# Reshaping a minibinder against PF1050

A tryptophan set in a loop, between a proline and an arginine, is the most distinctive residue of this site on UPF0127 protein PF1050 from Pyrococcus furiosus. The site also includes several phenylalanines and a more polar stretch with a threonine and an asparagine. The starting binder was a helical miniprotein of 71 residues. All structures and binding outcomes described here were predicted, not measured.

Target sequence: MLNVTKGKEIRIEVRFADNFIKRFLGLMFRKPRYVLIFVLPLETRINASVHGLFMREAIDVIFLNSNKEVVDLTVLKPWRFYVPKRPAKYIVEGPRGIIEALSVEVGDRLEWNRMI

Starting binder sequence: NIEEEIMKSPLFKILAKAFKEFLTKLSEKYAKEDPDENPAKLKKDPKAFEENMDKVAKQKASSLILDMITQ

Modelled complex:
């Protein structure tokens, strides 16, 4: 996974939640060692909200617009709810520390596939 | 706003209720199968747990309808 703006990269497995069922399940009941990328049907604020329901641990969350530019960041604790400050098309959920490791800031552009 | 229109619809109300019932039943199963994690949180702050359950159910109902109308 790459922060293009900062030139920072981490080697982590990337999985996709690109249908309703996968997005519904998210990271529920899991202790992820991978990044789960939610692909939403459109840019949205309310439907880009995240929850910690049934989660085992806190996670790092990155909200991206359709251009894969960061619009918001948070740490989501178990049993919490968070609505992004700006509309998002992609939500990146991963283990605590990915925001720091990628030096992610609002306005940065991320990539997760170096081939198409 | 399309998301506001979705939340006014009869379908949203039906789905939100169904998802809340489903998530409630799931939390009961989870508590039975892994009691150390979830039941402790239920006992410590049941109001916050219920409020978040309601928010999640509504968000998932909205998400499903949005997915249906954008496909």
């Amino acid at each position: 996974m790459l922060n293009v703006t900062k030139g920072k990269e981490i080697r982590i497995e990337v999985r996709f939640a690109d249908n309703f069922i996968k997005r519904f399940l998210g990271l529920m009941f899991r202790k992820p060692r991978y990044v789960l990328i939610f692909v939403l049907p459109l840019e949205t604020r309310i439907n880009a909200s995240v929850h910690g329901l049934f989660m085992r641990e806190a996670i790092d969350v990155i909200f991206l617009n359709s251009n894969k530019e960061v619009v918001d960041l948070t740490v989501l604790k178990p049993w919490r709810f968070y609505v992004p400050k700006r509309p998002a098309k992609y939500i990146v959920e991963g283990p605590r520390g990915i925001i720091e490791a990628l030096s992610v800031e609002v306005g940065d552009r991320l990539e997760w596939n170096r081939m198409i | 706003n399309i998301e506001e229109e979705i939340m006014k619809s009869p379908l949203f109300k039906i789905l939100a209720k169904a998802f809340k019932e489903f998530l409630t039943k799931l939390s009961e199963k989870y508590a039975k199968e892994d009691p150390d994690e979830n039941p402790a949180k239920l006992k410590k702050d049941p109001k916050a747990f219920e409020e978040n359950m309601d928010k999640v159910a509504k968000q998932k109902a909205s998400s499903l309808i949005l997915d249906m109308i954008t496909q």

Each design was made from the best one so far, called the current lead, and compared with it. Every change was to the binder.

## Design 1: D34->N, P39->L and S62->N

In the starting binder, loop residue D34 and P39 in helix 3 had no lasting contact with the target, while S62 in helix 4 hydrogen-bonded to target N47. Together, D34->N, P39->L and S62->N were predicted to boost binding, and this design became the current lead.

L39 lay against target W79, and binder D36 gained a hydrogen bond to the same tryptophan. N62 kept the bond to target N47 and added close packing, whereas N34 only grazed target R56. Leucine suits a broad aromatic surface and asparagine reaches farther than serine, so either may have helped, but their effects were not separated.

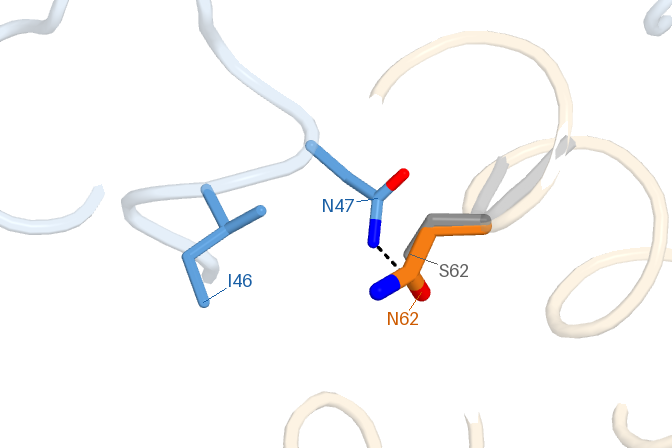
S62->N beside target I46 and N47, with the old side chain in gray, the new one in orange and target residues in blue. Here and below, any dashes link polar atoms that lie close in one sampled model; the text follows the consensus of the predictions, so the two can differ.

## Design 2: L26->F, K55->V and D67->I

Binder L26 in helix 2 touched target F54. In helix 4, K55 rested on target F81, and D67 formed a salt bridge with target R23 and a hydrogen bond to the backbone of target F20. With L26->F, K55->V and D67->I, predicted affinity was about the same, so the lead stood.

F26 reached target F29 as well as F54, V55 still met F81, and I67 leaned on F20. However, other helix 2 residues lost contacts with target F20 and F24. New nonpolar contacts may have offset the losses.

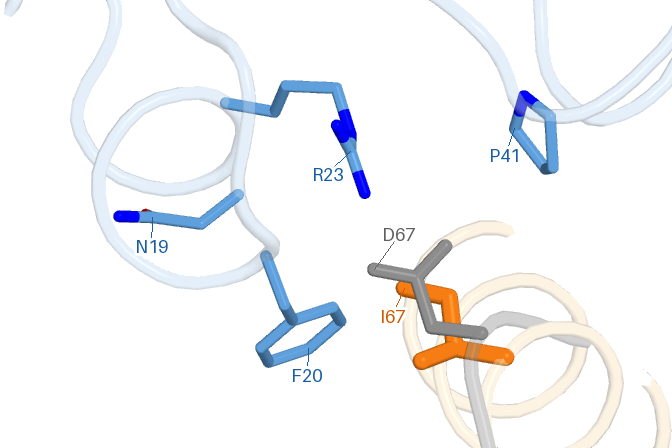
D67->I with target N19, F20, R23 and P41.

## Design 3: N1->D

N1->D altered the binder's first residue, which had no stable partner on the target. Predicted affinity was essentially unchanged, and the change was not kept. D1 found no partner either, probably leaving its charge too far away to matter.

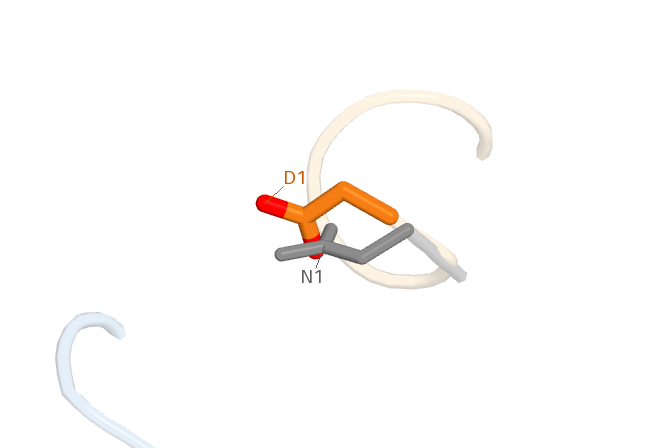
N1->D, with no target residue near enough to draw.

## Design 4: K43->L

K43->L replaced a helix 3 lysine that made no persistent target contact. Predicted affinity increased slightly, and the design became the current lead.

L43 did not engage the target either. Its binder neighbor L42 now touched target W79, while helix 2 gave up some contacts. The effect may have been indirect, and the contacts do not clearly explain it.

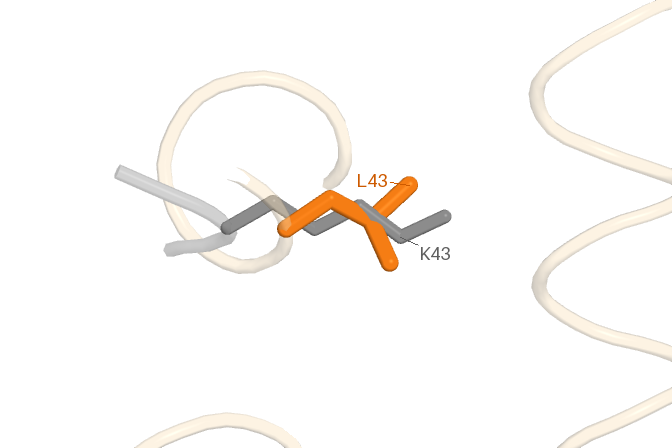
K43->L, with no target residue within drawing range.

## Design 5: S27->Y

Binder S27, in helix 2, sat against target W79. S27->Y was predicted to diminish binding, so serine stayed.

The tyrosine touched both F54 and W79 of the target, but binder D36 and N52 lost their hydrogen bonds to W79. The bulky ring probably disturbed the fit around the tryptophan. A side chain can gain contacts of its own while costing its neighbors theirs.

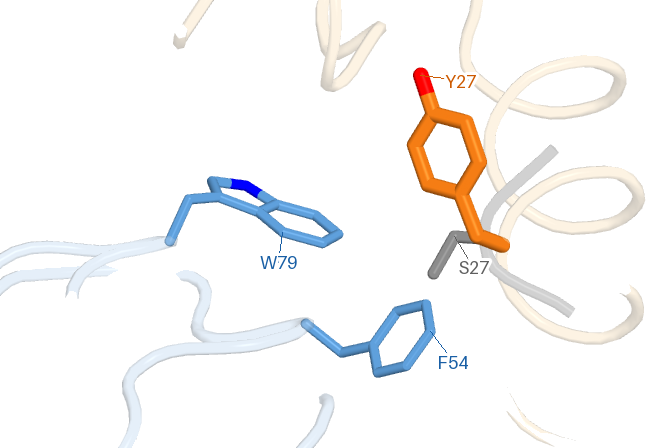
S27->Y next to target F54 and W79.

## Design 6: L39->I, N52->Y and V56->Y

Binder L39 touched target W79, and N52 in helix 4 hydrogen-bonded to that residue's backbone. One turn along, V56 nestled among target H51, L53 and F81. With L39->I, N52->Y and V56->Y, predicted affinity decreased sharply, and the design was dropped.

The binder could no longer be placed reliably on the target. Crowding by the tyrosines is plausible, especially where a compact valine had fitted, but no single change can be blamed.

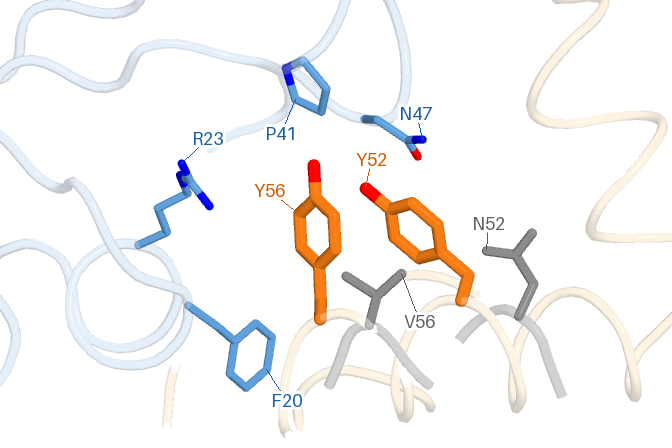
V56->Y and N52->Y, with the old binder overlaid on the new pose and target F20, R23, P41 and N47 drawn.

## Design 7: E50->D and N52->I

In helix 4, E50 had no steady partner on the target, and N52 still held its hydrogen bond to the backbone of target W79. E50->D and N52->I were predicted to boost binding, and both entered the current lead.

D50 remained out of contact, but I52 fitted against target L53, W79, R80 and F81. That makes isoleucine the likelier contributor, although it was not tested alone. Covering this largely nonpolar patch seems to have been worth more than the hydrogen bond.

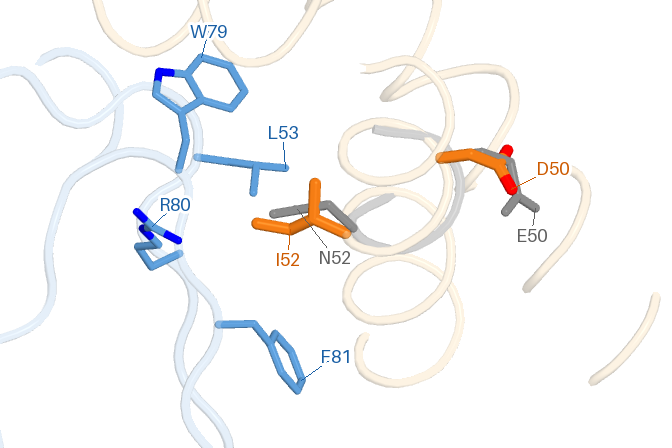
N52->I and E50->D with target L53, W79, R80 and F81.

## Design 8: Q59->H and D67->E

Binder Q59, in helix 4, hydrogen-bonded to the backbone of target N47 and touched target F81. D67 paired with target R23 and the backbone of F20. Predicted affinity decreased with Q59->H and D67->E, and neither was retained.

H59 touched target N47, S49 and F81, but its hydrogen bond moved to the S49 backbone. E67 kept the salt bridge and lay against F20 without bonding to its backbone. Hydrogen bonds depend on reach and angle, so either altered geometry could have been costly.

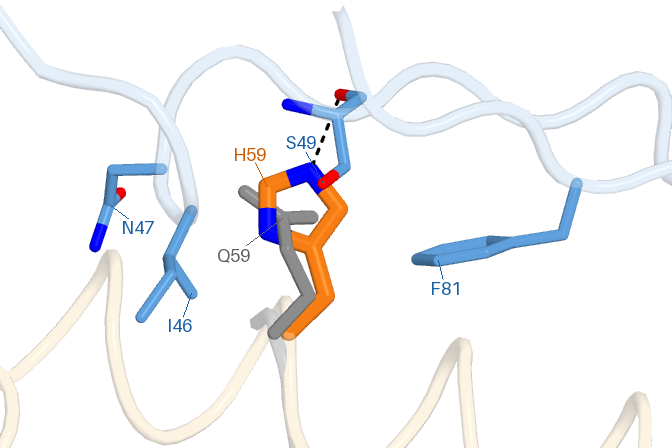
Q59->H among target I46, N47, S49 and F81.

## Design 9: K60->I

K60->I replaced a helix 4 lysine that lay against target F24. Predicted binding held roughly level, and the lead kept its lysine.

I60 contacted both F20 and F24 of the target, while binder F19 lost touch with those same rings. One nonpolar contact apparently substituted for another.

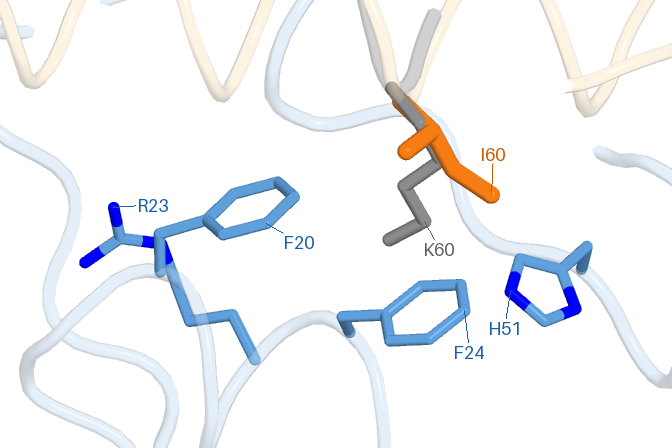
K60->I near target F20, R23, F24 and H51.

## Design 10: P35->E, N38->E and L39->P

Binder loop residue P35 had no regular target contact, while in helix 3, N38 touched target P78 and L39 touched target W79. The combination of P35->E, N38->E and L39->P was predicted to diminish binding and was set aside.

E35 stayed unengaged. E38 formed a salt bridge with target R80, and both E38 and P39 met W79, but binder D36 lost its hydrogen bond there. The new charge pairing may not have repaid the loss of that bond and of leucine's larger surface.

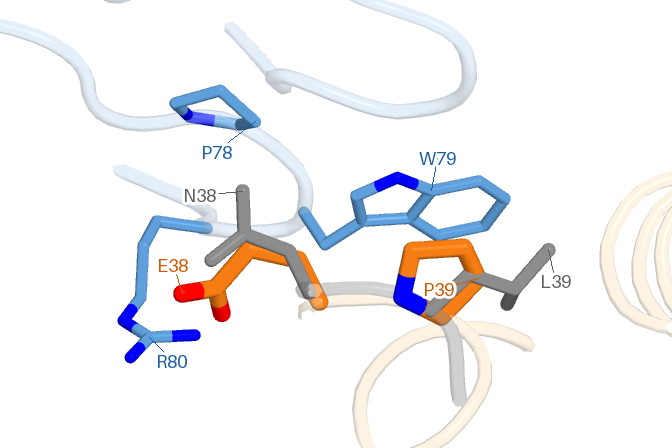
N38->E and L39->P beside target P78, W79 and R80.

## Design 11: Q59->F

Q59->F, made alone, removed the glutamine that linked the backbone of target N47 with the ring of target F81. Predicted affinity decreased, and the lead was unchanged.

F59 contacted target N47, S49 and F81, but its side chain could not form the hydrogen bond. Histidine had also lost the bond to N47, which suggests that this particular interaction mattered more than added ring surface.

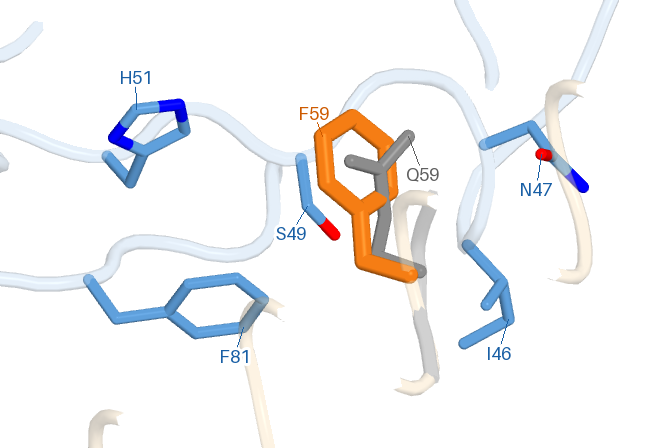
Q59->F with target I46, N47, S49, H51 and F81.

## Design 12: Q59->N and L64->I

Q59->N shortened the same glutamine at target N47 and F81, while L64->I altered a helix 4 leucine resting on target F20. The pair was predicted to diminish binding greatly and was not carried forward.

No dependable bound arrangement emerged, so contacts cannot explain the result. Asparagine may have been too short to reach the N47 backbone, or isoleucine, which branches near the main chain, may have fitted the helix poorly.

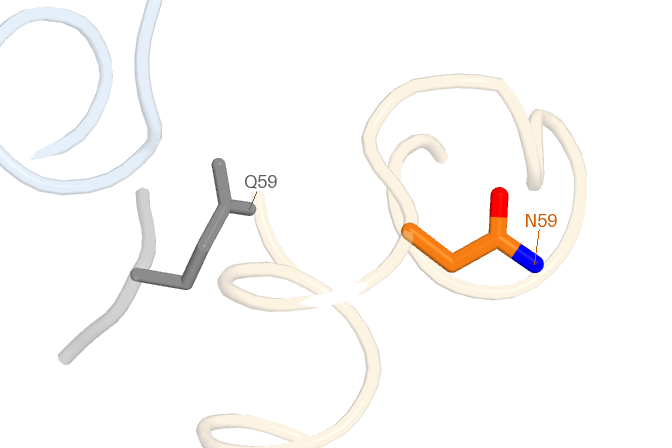
Q59->N, with the old binder superimposed on the new pose and no target residue close enough to show.

## Design 13: E3->L and N62->T

Binder E3, in helix 1, hydrogen-bonded to target T44 and N47 and touched I46. Binder N62 both bonded to and lay against target N47. With E3->L and N62->T, predicted affinity decreased, so the lead stood.

L3 merely brushed target T44, and T62 touched N47 without a hydrogen bond. Stripping partners from these polar target residues probably accounted for the decline, though each change's share is unknown.

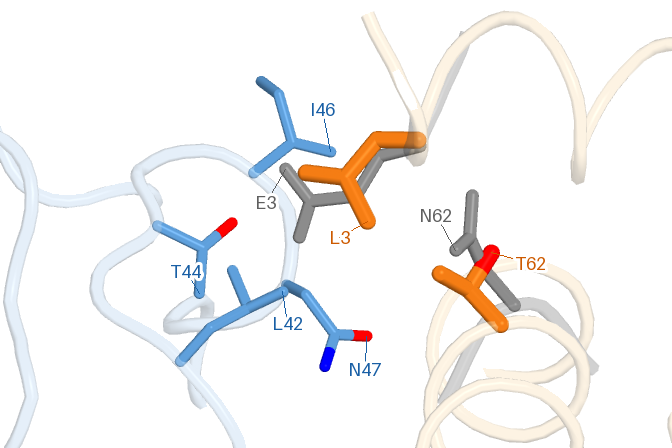
E3->L and N62->T near target L42, T44, I46 and N47.

## Design 14: E3->S, N38->Y and L66->S

Binder E3 engaged target T44, I46 and N47, binder N38 met target P78, and L66 in helix 4 covered target P41, L42 and N47. E3->S, N38->Y and L66->S brought a large decrease in predicted affinity and were discarded.

The binder's position became too uncertain to assign contacts. The small serines may have removed both polar reach and nonpolar cover near target N47, but the tyrosine could also have contributed.

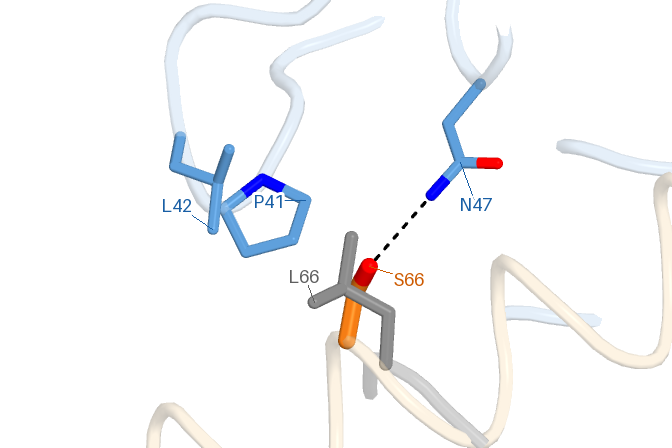
L66->S with target P41, L42 and N47.

## The resulting binder

Design 7 was the best overall, carrying D34->N, P39->L, K43->L, E50->D, N52->I and S62->N. Its predicted binding was far better than that of the starting binder, and its interface was modelled with confidence.

Final binder sequence: NIEEEIMKSPLFKILAKAFKEFLTKLSEKYAKENPDENLAKLLKDPKAFDEIMDKVAKQKANSLILDMITQ

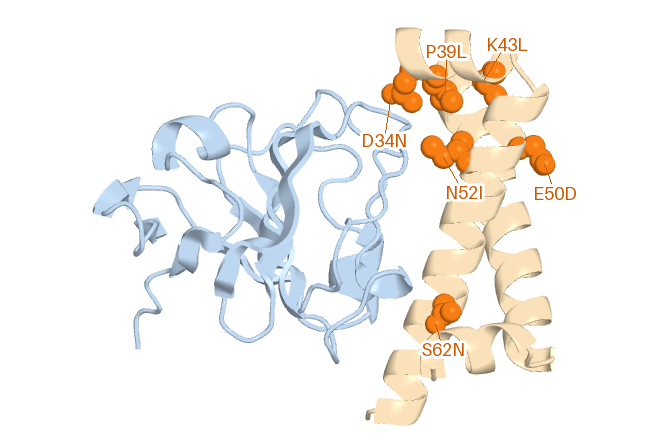
The whole final complex, with the target in pale blue, the binder in pale orange and side chains that differ from the start as orange spheres.

## What this target wants from a binder

Around target W79, the predictions favored medium-sized aliphatic side chains: leucine at binder positions 39 and 42 and isoleucine at 52, alongside a hydrogen bond from D36. They also favored keeping position 27 small and, less certainly, V56 compact. Binder F19, L23, L26, Y30 and L64 supplied nonpolar cover for target F20, F24, F29 and F54, and further hydrophobic changes there brought no clear predicted gain.

Around target N47, the predictions favored polar side chains with enough reach to form hydrogen bonds: glutamate at binder position 3, glutamine at 59 and asparagine at 62, with L66 lying alongside. The clearest things to avoid, because they were tested alone, were tyrosine at 27 and phenylalanine at 59. Combinations that put tyrosines at 52 and 56, serines at 3 and 66, or asparagine at 59 with isoleucine at 64 were strongly disfavored as well.